# Mutating a minibinder against the flavin reductase RutF

The starting design was an 83-residue helical minibinder that sat with helices 1 and 3 against the C-terminal region of its target and its tail tucked into a neighbouring pocket. That target was RutF, a bacterial NADH-FMN oxidoreductase of the flavin reductase (DIM6/NTAB) family.

Target sequence: MARSIAELFQRLTTGIYVIGVADGNRRDAFTAAWLTQVSFDPLMVALSVNPDNASHAMLKNSGRFAVTILKQEQLELARHFGTRSGADTDKLAPIDWAETPAGMPYLKAALAWLDCRVNTITPAGDHELVLASVHAGELLDAEAVPMSDAETGNMDNSAALFPASFPSDHGHS

Starting binder: SSSDEFLSEEEQKEFQRKLIMEALRKMIEELEKSGKDPELVESHKELLEFVEDNPGQVDEAHRRFREAVKEYNEHGYTYPYFN

In silico complex, binder last:
Amino acid sequence: MARSIAELFQRLTTGIYVIGVADGNRRDAFTAAWLTQVSFDPLMVALSVNPDNASHAMLKNSGRFAVTILKQEQLELARHFGTRSGADTDKLAPIDWAETPAGMPYLKAALAWLDCRVNTITPAGDHELVLASVHAGELLDAEAVPMSDAETGNMDNSAALFPASFPSDHGHS
Amino acid sequence: SSSDEFLSEEEQKEFQRKLIMEALRKMIEELEKSGKDPELVESHKELLEFVEDNPGQVDEAHRRFREAVKEYNEHGYTYPYFN
Repeated sequence: MARSIAELFQRLTTGIYVIGVADGNRRDAFTAAWLTQVSFDPLMVALSVNPDNASHAMLKNSGRFAVTILKQEQLELARHFGTRSGADTDKLAPIDWAETPAGMPYLKAALAWLDCRVNTITPAGDHELVLASVHAGELLDAEAVPMSDAETGNMDNSAALFPASFPSDHGHS
Repeated sequence: SSSDEFLSEEEQKEFQRKLIMEALRKMIEELEKSGKDPELVESHKELLEFVEDNPGQVDEAHRRFREAVKEYNEHGYTYPYFN
């Protein structure tokens, strides 16, 4: 029986987050799964971002972003921010959002938020790895269960992006 | 070993080829609904035809598909993938 590389990578379980950005008077947000804590002191997270994402320039220009931690049952919010472009649509307009101390948008109905400052951005294949320190945060709903990427179903169409085979790991002579 | 044959490389390539075709069909639908980018519609349909007609060239199909997704995003569409 055949198993895809995408199915294998699906087992690297992540949460589901909404990344809020602002640049001047513009605000936007996008759904992200590739976020994790990487340091206790200073408090730090890593976020892998596609440089083709419409919000990428805003994140780099401001050097700041908010992380909203979604609840298990907020699939519609994950869909809303993950399947729409901000270029022609104000995705935040129909959503109850507020600003972190740094002025970055977070979603008020979520489990929690974090207020992040970019420290470094490093190439990571077809993405960029953002390392950021965390300077504020709030637990909005302590009883909620965080959303897992396993719960997003076909909403995330990443499977087609994977190569069909592992690259050769074989030296040249 | 013979136990590794359950993960045949050729079967994985065929599965991936079908995923690419399905993704391209959805992208073409979105491009057609917008009505804004006829040359993008044409190029994505041309790629879909290549993938359909060339089951032995999945690595090339994948490379061209990634370029198509990049172009799709650069024109203001959103390929639905988290990150």

Binder Gln16 and His62 hydrogen-bonded to the target backbone within Ala159–Phe162. In the tail, Tyr79, Pro80 and Tyr81 lay along target Asn157, Ser158 and Leu161, while Phe82 filled the pocket. All structures and binding changes here came from a model's predictions for each variant, and none was measured. Each variant was built on, and compared with, the best design so far, the incumbent.

## Along helix 1

As far as binding the target goes, p.Glu9Met was predicted to be neutral. Binder Glu9 had only grazed target Ser165, and methionine found no lasting partner, so there was apparently little at stake. The starting design stayed the incumbent.

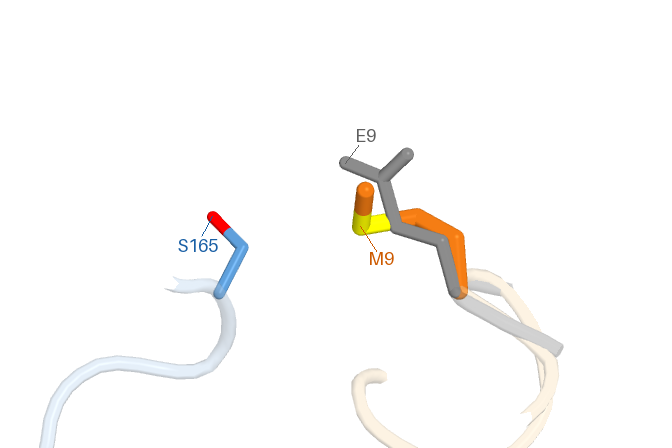
The p.Glu9Met site near target Ser165, with the old side chain in gray, the new one in orange and target residues in blue. The close-ups each come from a single predicted structure, whose polar contacts are dashed; the discussion ignores those that don't recur across predictions.

The p.Glu11Leu/p.Lys13Pro/p.Gln16Glu/p.Leu19Phe mutations left predicted affinity about where it was. Leu11 skimmed target Ala2, Pro13 gave up the packing on target Ala164, and Phe19 covered target Ala159 and Ala160 as leucine had. Glu16, lacking glutamine's amide donor, lost the hydrogen bonds to the target backbone. New contacts from binder Arg66 and Pro80 may have compensated. Nothing was kept.

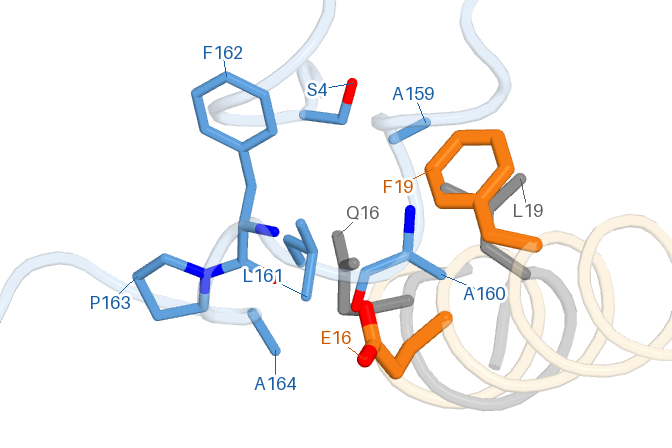
The p.Gln16Glu and p.Leu19Phe sites beside target Ser4 and Ala159–Ala164.

In terms of modelled binding, p.Gln16Tyr put the binder on par with the incumbent. Tyrosine still hydrogen-bonded to the backbone of target Ala160 and Phe162 and now packed on them, but it lost the bond to Ala159, and binder His62 let go of Phe162. It looked like an even trade, and Gln16 stayed.

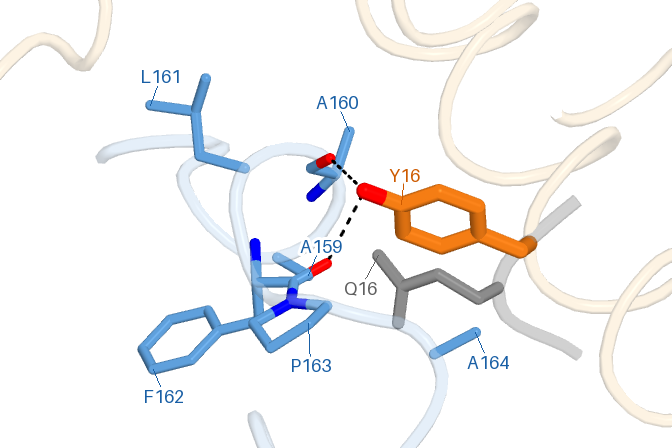
The p.Gln16Tyr site along target Ala159–Ala164.

## The binder's two ends

Here's my read on p.Tyr79Lys: probably a loss in affinity, going by the prediction. The tyrosine had packed on target Asn157 and Leu161 and hydrogen-bonded to the Asn157 backbone. Lysine turned to target Asn50 instead, and binder Phe82 lost its packing on target Ala32. A flexible, charged chain was presumably a poor substitute for a flat ring, so it was dropped.

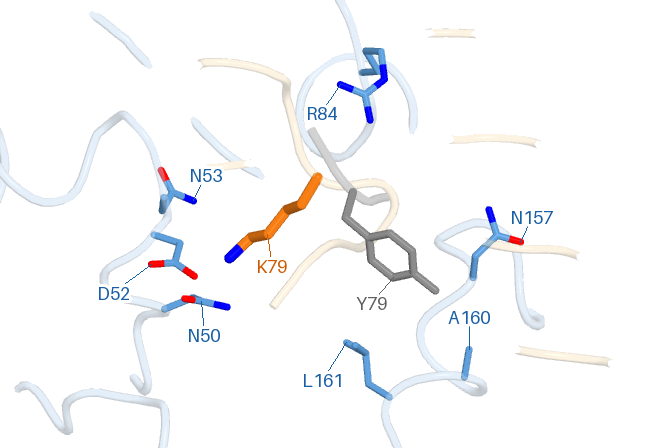
The p.Tyr79Lys site among target Asn50, Asn157 and Leu161.

For target binding, p.Glu5Ala/p.Glu30Asp/p.Tyr81Gly/p.Phe82Trp was predicted to be beneficial. Binder positions 5 and 30 had no stable contact before or after. Gly81 gave up tyrosine's contacts with target His127, Ser158 and Leu161 but made a backbone hydrogen bond with Asp156. Trp82 kept most of phenylalanine's pocket contacts, reached target Ala78 and hydrogen-bonded to Asp149, which phenylalanine's ring cannot do. The tail seems the likely source of the gain, though no mutation was isolated. This became the incumbent.

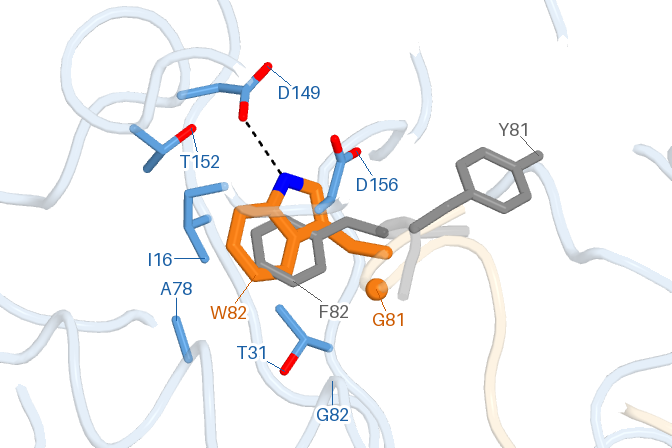
The p.Phe82Trp and p.Tyr81Gly sites with target Ile16, Thr31, Ala78, Asp149, Thr152 and Asp156.

The p.Phe6Met mutation spared predicted affinity for the target. In this pose binder Phe6 only brushed target Met1, and methionine made no persistent contact, so little changed. It was not adopted.

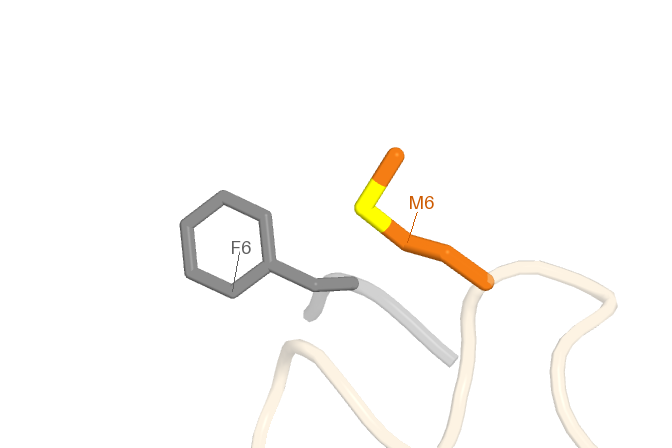
The p.Phe6Met site, with the old binder laid onto the new pose and no target residue close enough to draw.

In modelled binding, p.Pro80Asn/p.Gly81Leu/p.Trp82Tyr/p.Asn83Val made the binder inferior to the incumbent. Asn80 lost target Ser158, while Leu81 added packing on target Gly82, Thr83 and Met155. Tyr82 stayed in the pocket but lost target Ala78 and the bond to Asp149. Val83 still packed on target Trp34 but could not reproduce asparagine's side-chain bonds to the Ala33 and Trp34 backbone. The blame could not be divided, and all were discarded.

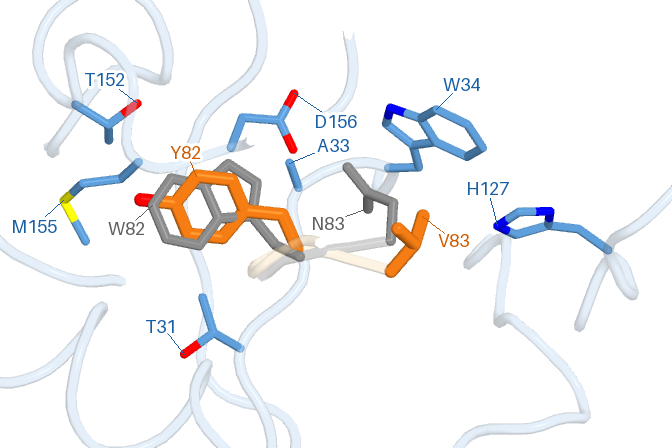
The p.Trp82Tyr and p.Asn83Val sites with target Thr31, Ala33, Trp34, His127 and Asp156.

## Helix 1 and the base of the tail

My read on p.Leu19Ala: probably a gain in predicted affinity. Alanine packed on target Ala159 and Ala160 just as leucine had, so the local contacts did not explain it. Farther away, binder Phe6 and Leu7 gained contacts with target Arg3 and Ser4, perhaps because the helix settled differently. Ala19 was carried forward.

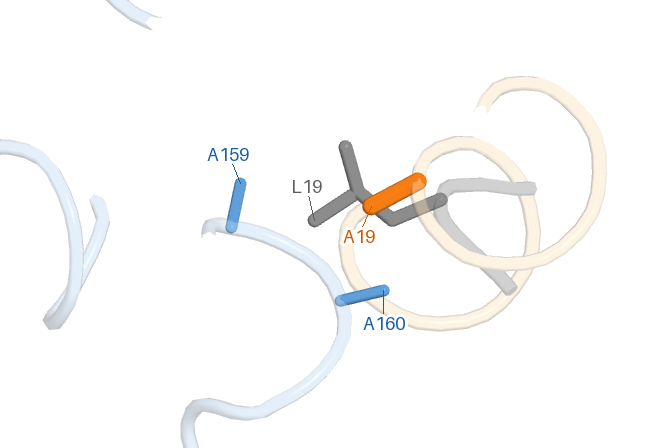
The p.Leu19Ala site facing target Ala159 and Ala160.

As far as binding goes, p.Thr78Gln was computed to be beneficial. Glutamine kept threonine's packing on target Gly82 and Thr83 and added hydrogen bonds to Lys91 and the Phe81 backbone. Its longer reach, ending in an amide that both donates and accepts, plausibly suited those partners. Binder Gly76 also gained a backbone bond with target Gly86. Gln78 joined the incumbent.

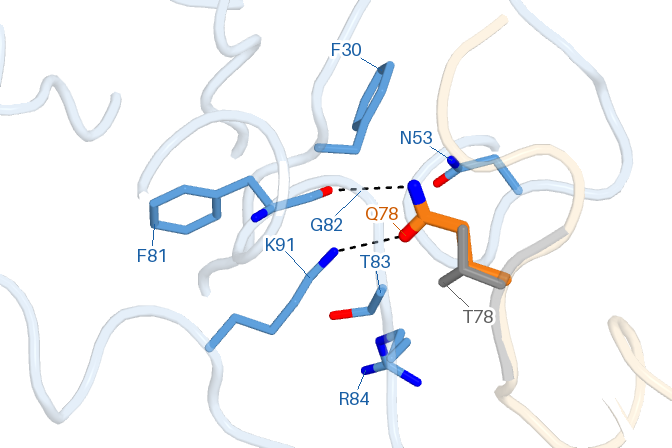
The p.Thr78Gln site with target Phe81, Gly82, Thr83 and Lys91.

The p.Ala5Asp/p.Glu9Thr/p.Ala19Tyr/p.Gln78Ser mutations compromised predicted affinity. Asp5 lost a faint contact with target Arg3, and Thr9 remained peripheral. Tyr19 added contacts with target Ser4 and Ala6. Ser78 bonded to the target Gly82 backbone but no longer to Phe81 or Lys91. Undoing the earlier gains at 19 and 78 could account for the decline, though neither change was tested alone. The incumbent stood.

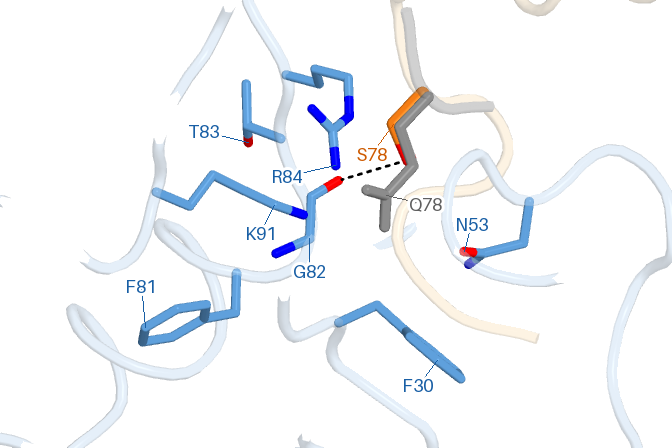
The p.Gln78Ser site with target Phe81, Gly82, Thr83 and Lys91.

In terms of predicted binding, p.Tyr79Phe left the binder level with the incumbent. Removing the hydroxyl cost the hydrogen bond to the target Asn157 backbone, but the ring still packed on Asn157 and Leu161. Set beside the lysine result, this suggested that the ring mattered more than the bond. Tyr79 was retained.

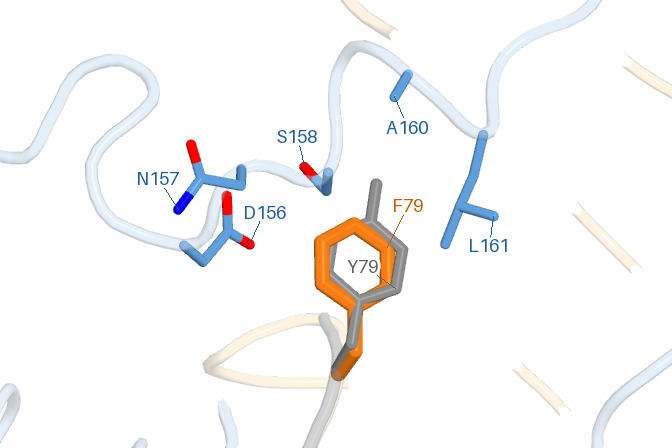
The p.Tyr79Phe site beside target Asn157 and Leu161.

Here's my read on p.Ile20Lys: probably a gain in affinity, as modelled. Isoleucine had hardly reached target Ala160, whereas lysine packed on it and hydrogen-bonded to its backbone, a bond that binder His62 gave up. A long chain tipped with an amine seems well suited to an exposed carbonyl. Binder His62 and Phe65 also gained packing on target Leu161. Lys20 was kept.

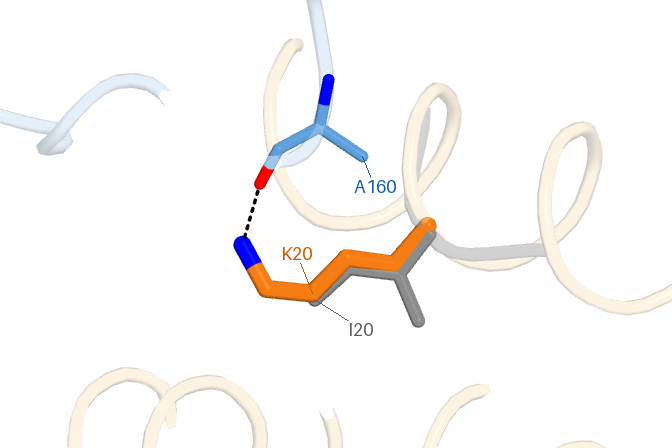
The p.Ile20Lys site next to target Ala160.

For binding the target, p.Tyr79Phe, now on the Lys20 background, was predicted to be neutral. Again the ring held its place on target Asn157 and Leu161 without the hydrogen bond, although binder Gly76 lost its backbone bond with target Gly86. The hydroxyl still looked dispensable, and the incumbent was unchanged.

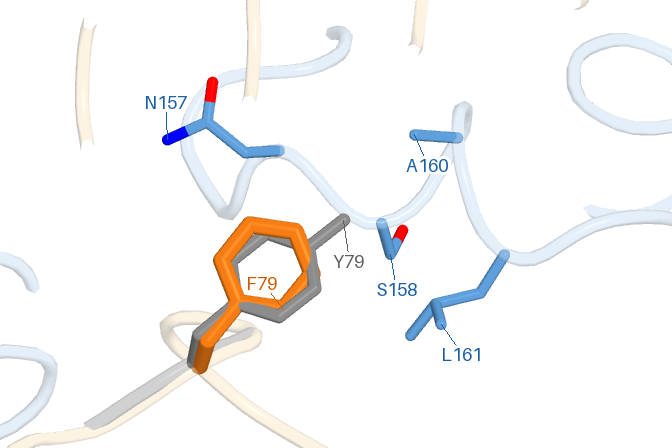
The p.Tyr79Phe site with target Asn157, Ser158, Ala160 and Leu161.

## The tail and the N-terminal contacts

The p.Ala23Asp/p.Gly76Ser/p.Gln78Ile/p.Asn83Tyr mutations severely compromised predicted affinity. The model could not place this variant reliably, so only the old contacts offered clues. Binder Ala23 had sat at the fringe of target Asn157 and Ala160, and Gly76 had paired with the target Gly86 backbone. Isoleucine could not make Gln78's side-chain hydrogen bonds, and tyrosine may have been too bulky for Asn83's place by target Ala33 and Trp34. The set was rejected.

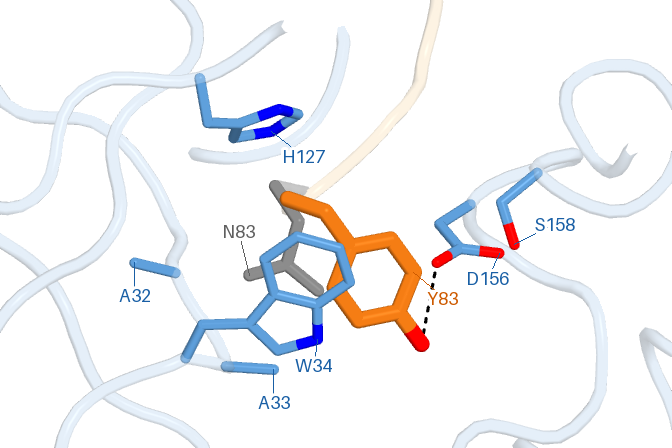
The p.Asn83Tyr site with target Ala33, Trp34 and His127.

In terms of modelled binding, p.Pro80Asn alone made the binder far inferior to the incumbent. Proline had packed on target Ser158 and Leu161, whereas asparagine kept only a glancing contact with Leu161. Binder His62 and Ala19 lost packing too. Proline's ring is nonpolar and restrains the backbone, so it probably both covered this patch and held the tail in shape. That also fitted the earlier decline with Asn80, and Pro80 stayed.

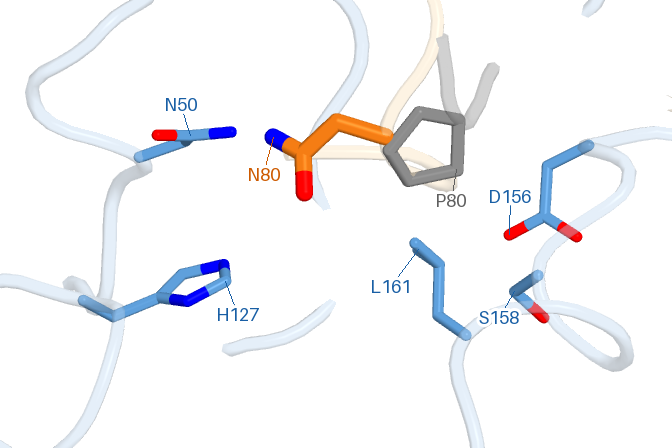
The p.Pro80Asn site with target Ser158 and Leu161.

My read on p.Leu7Ile/p.Gln12Arg/p.Lys20Phe/p.Tyr77Gly: probably a large loss in predicted affinity. No trustworthy pose emerged. Binder Leu7 had packed on target Arg3 and Ser4, Gln12 had bonded to the target Ile5 backbone, and Tyr77 had covered target Ser85 and Gly86. Phenylalanine could not supply Lys20's bond to target Ala160, and glycine removed Tyr77's ring altogether. With several patches altered at once, no single cause could be identified, and none of the changes was kept.

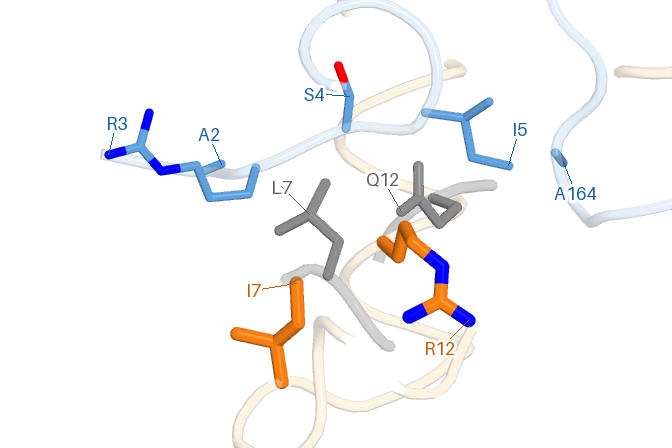
The p.Gln12Arg and p.Leu7Ile sites near target Arg3, Ser4, Ile5 and Ala164, with the variant laid onto the earlier design's pose.

## The whole interface

The best design carried p.Glu5Ala/p.Leu19Ala/p.Ile20Lys/p.Glu30Asp/p.Thr78Gln/p.Tyr81Gly/p.Phe82Trp. Its interface was confidently modelled, and it was predicted to bind far better than the starting design.

Final binder: SSSDAFLSEEEQKEFQRKAKMEALRKMIEDLEKSGKDPELVESHKELLEFVEDNPGQVDEAHRRFREAVKEYNEHGYQYPGWN

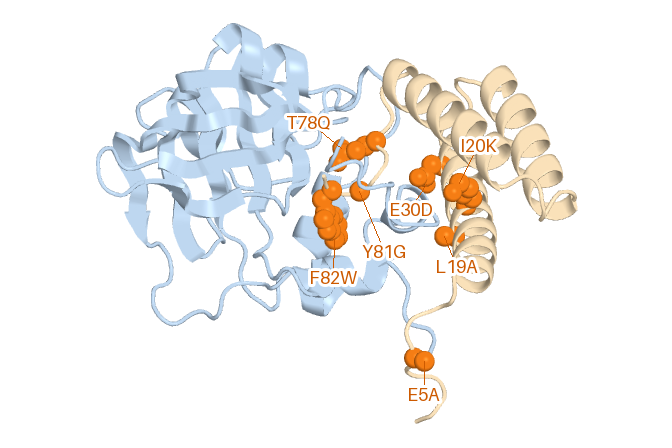
The final complex, with the target in pale blue, the binder in pale orange and side chains that differ from the start as orange spheres.

The predictions favored a closely fitted tail. The clearest preferences were a long amide at binder position 78 for target Phe81 and Lys91, an aromatic ring at 79 against Asn157 and Leu161, and proline at 80. Gly81 and Trp82 were favored only as part of a group, with the indole filling the pocket and bonding to target Asp149. Asn83, bonded to the target Ala33 and Trp34 backbone, was replaced only in variants that fared worse.

On helix 1, the predictions favored alanine at 19 and a long hydrogen-bond donor at 20, both facing target Ala160, while positions 9 and 16 tolerated the changes tried. They argued against lysine at 79 and especially asparagine at 80, and, less specifically, against combinations that stripped away the side-chain hydrogen bonds at 20, 78, 82 or 83.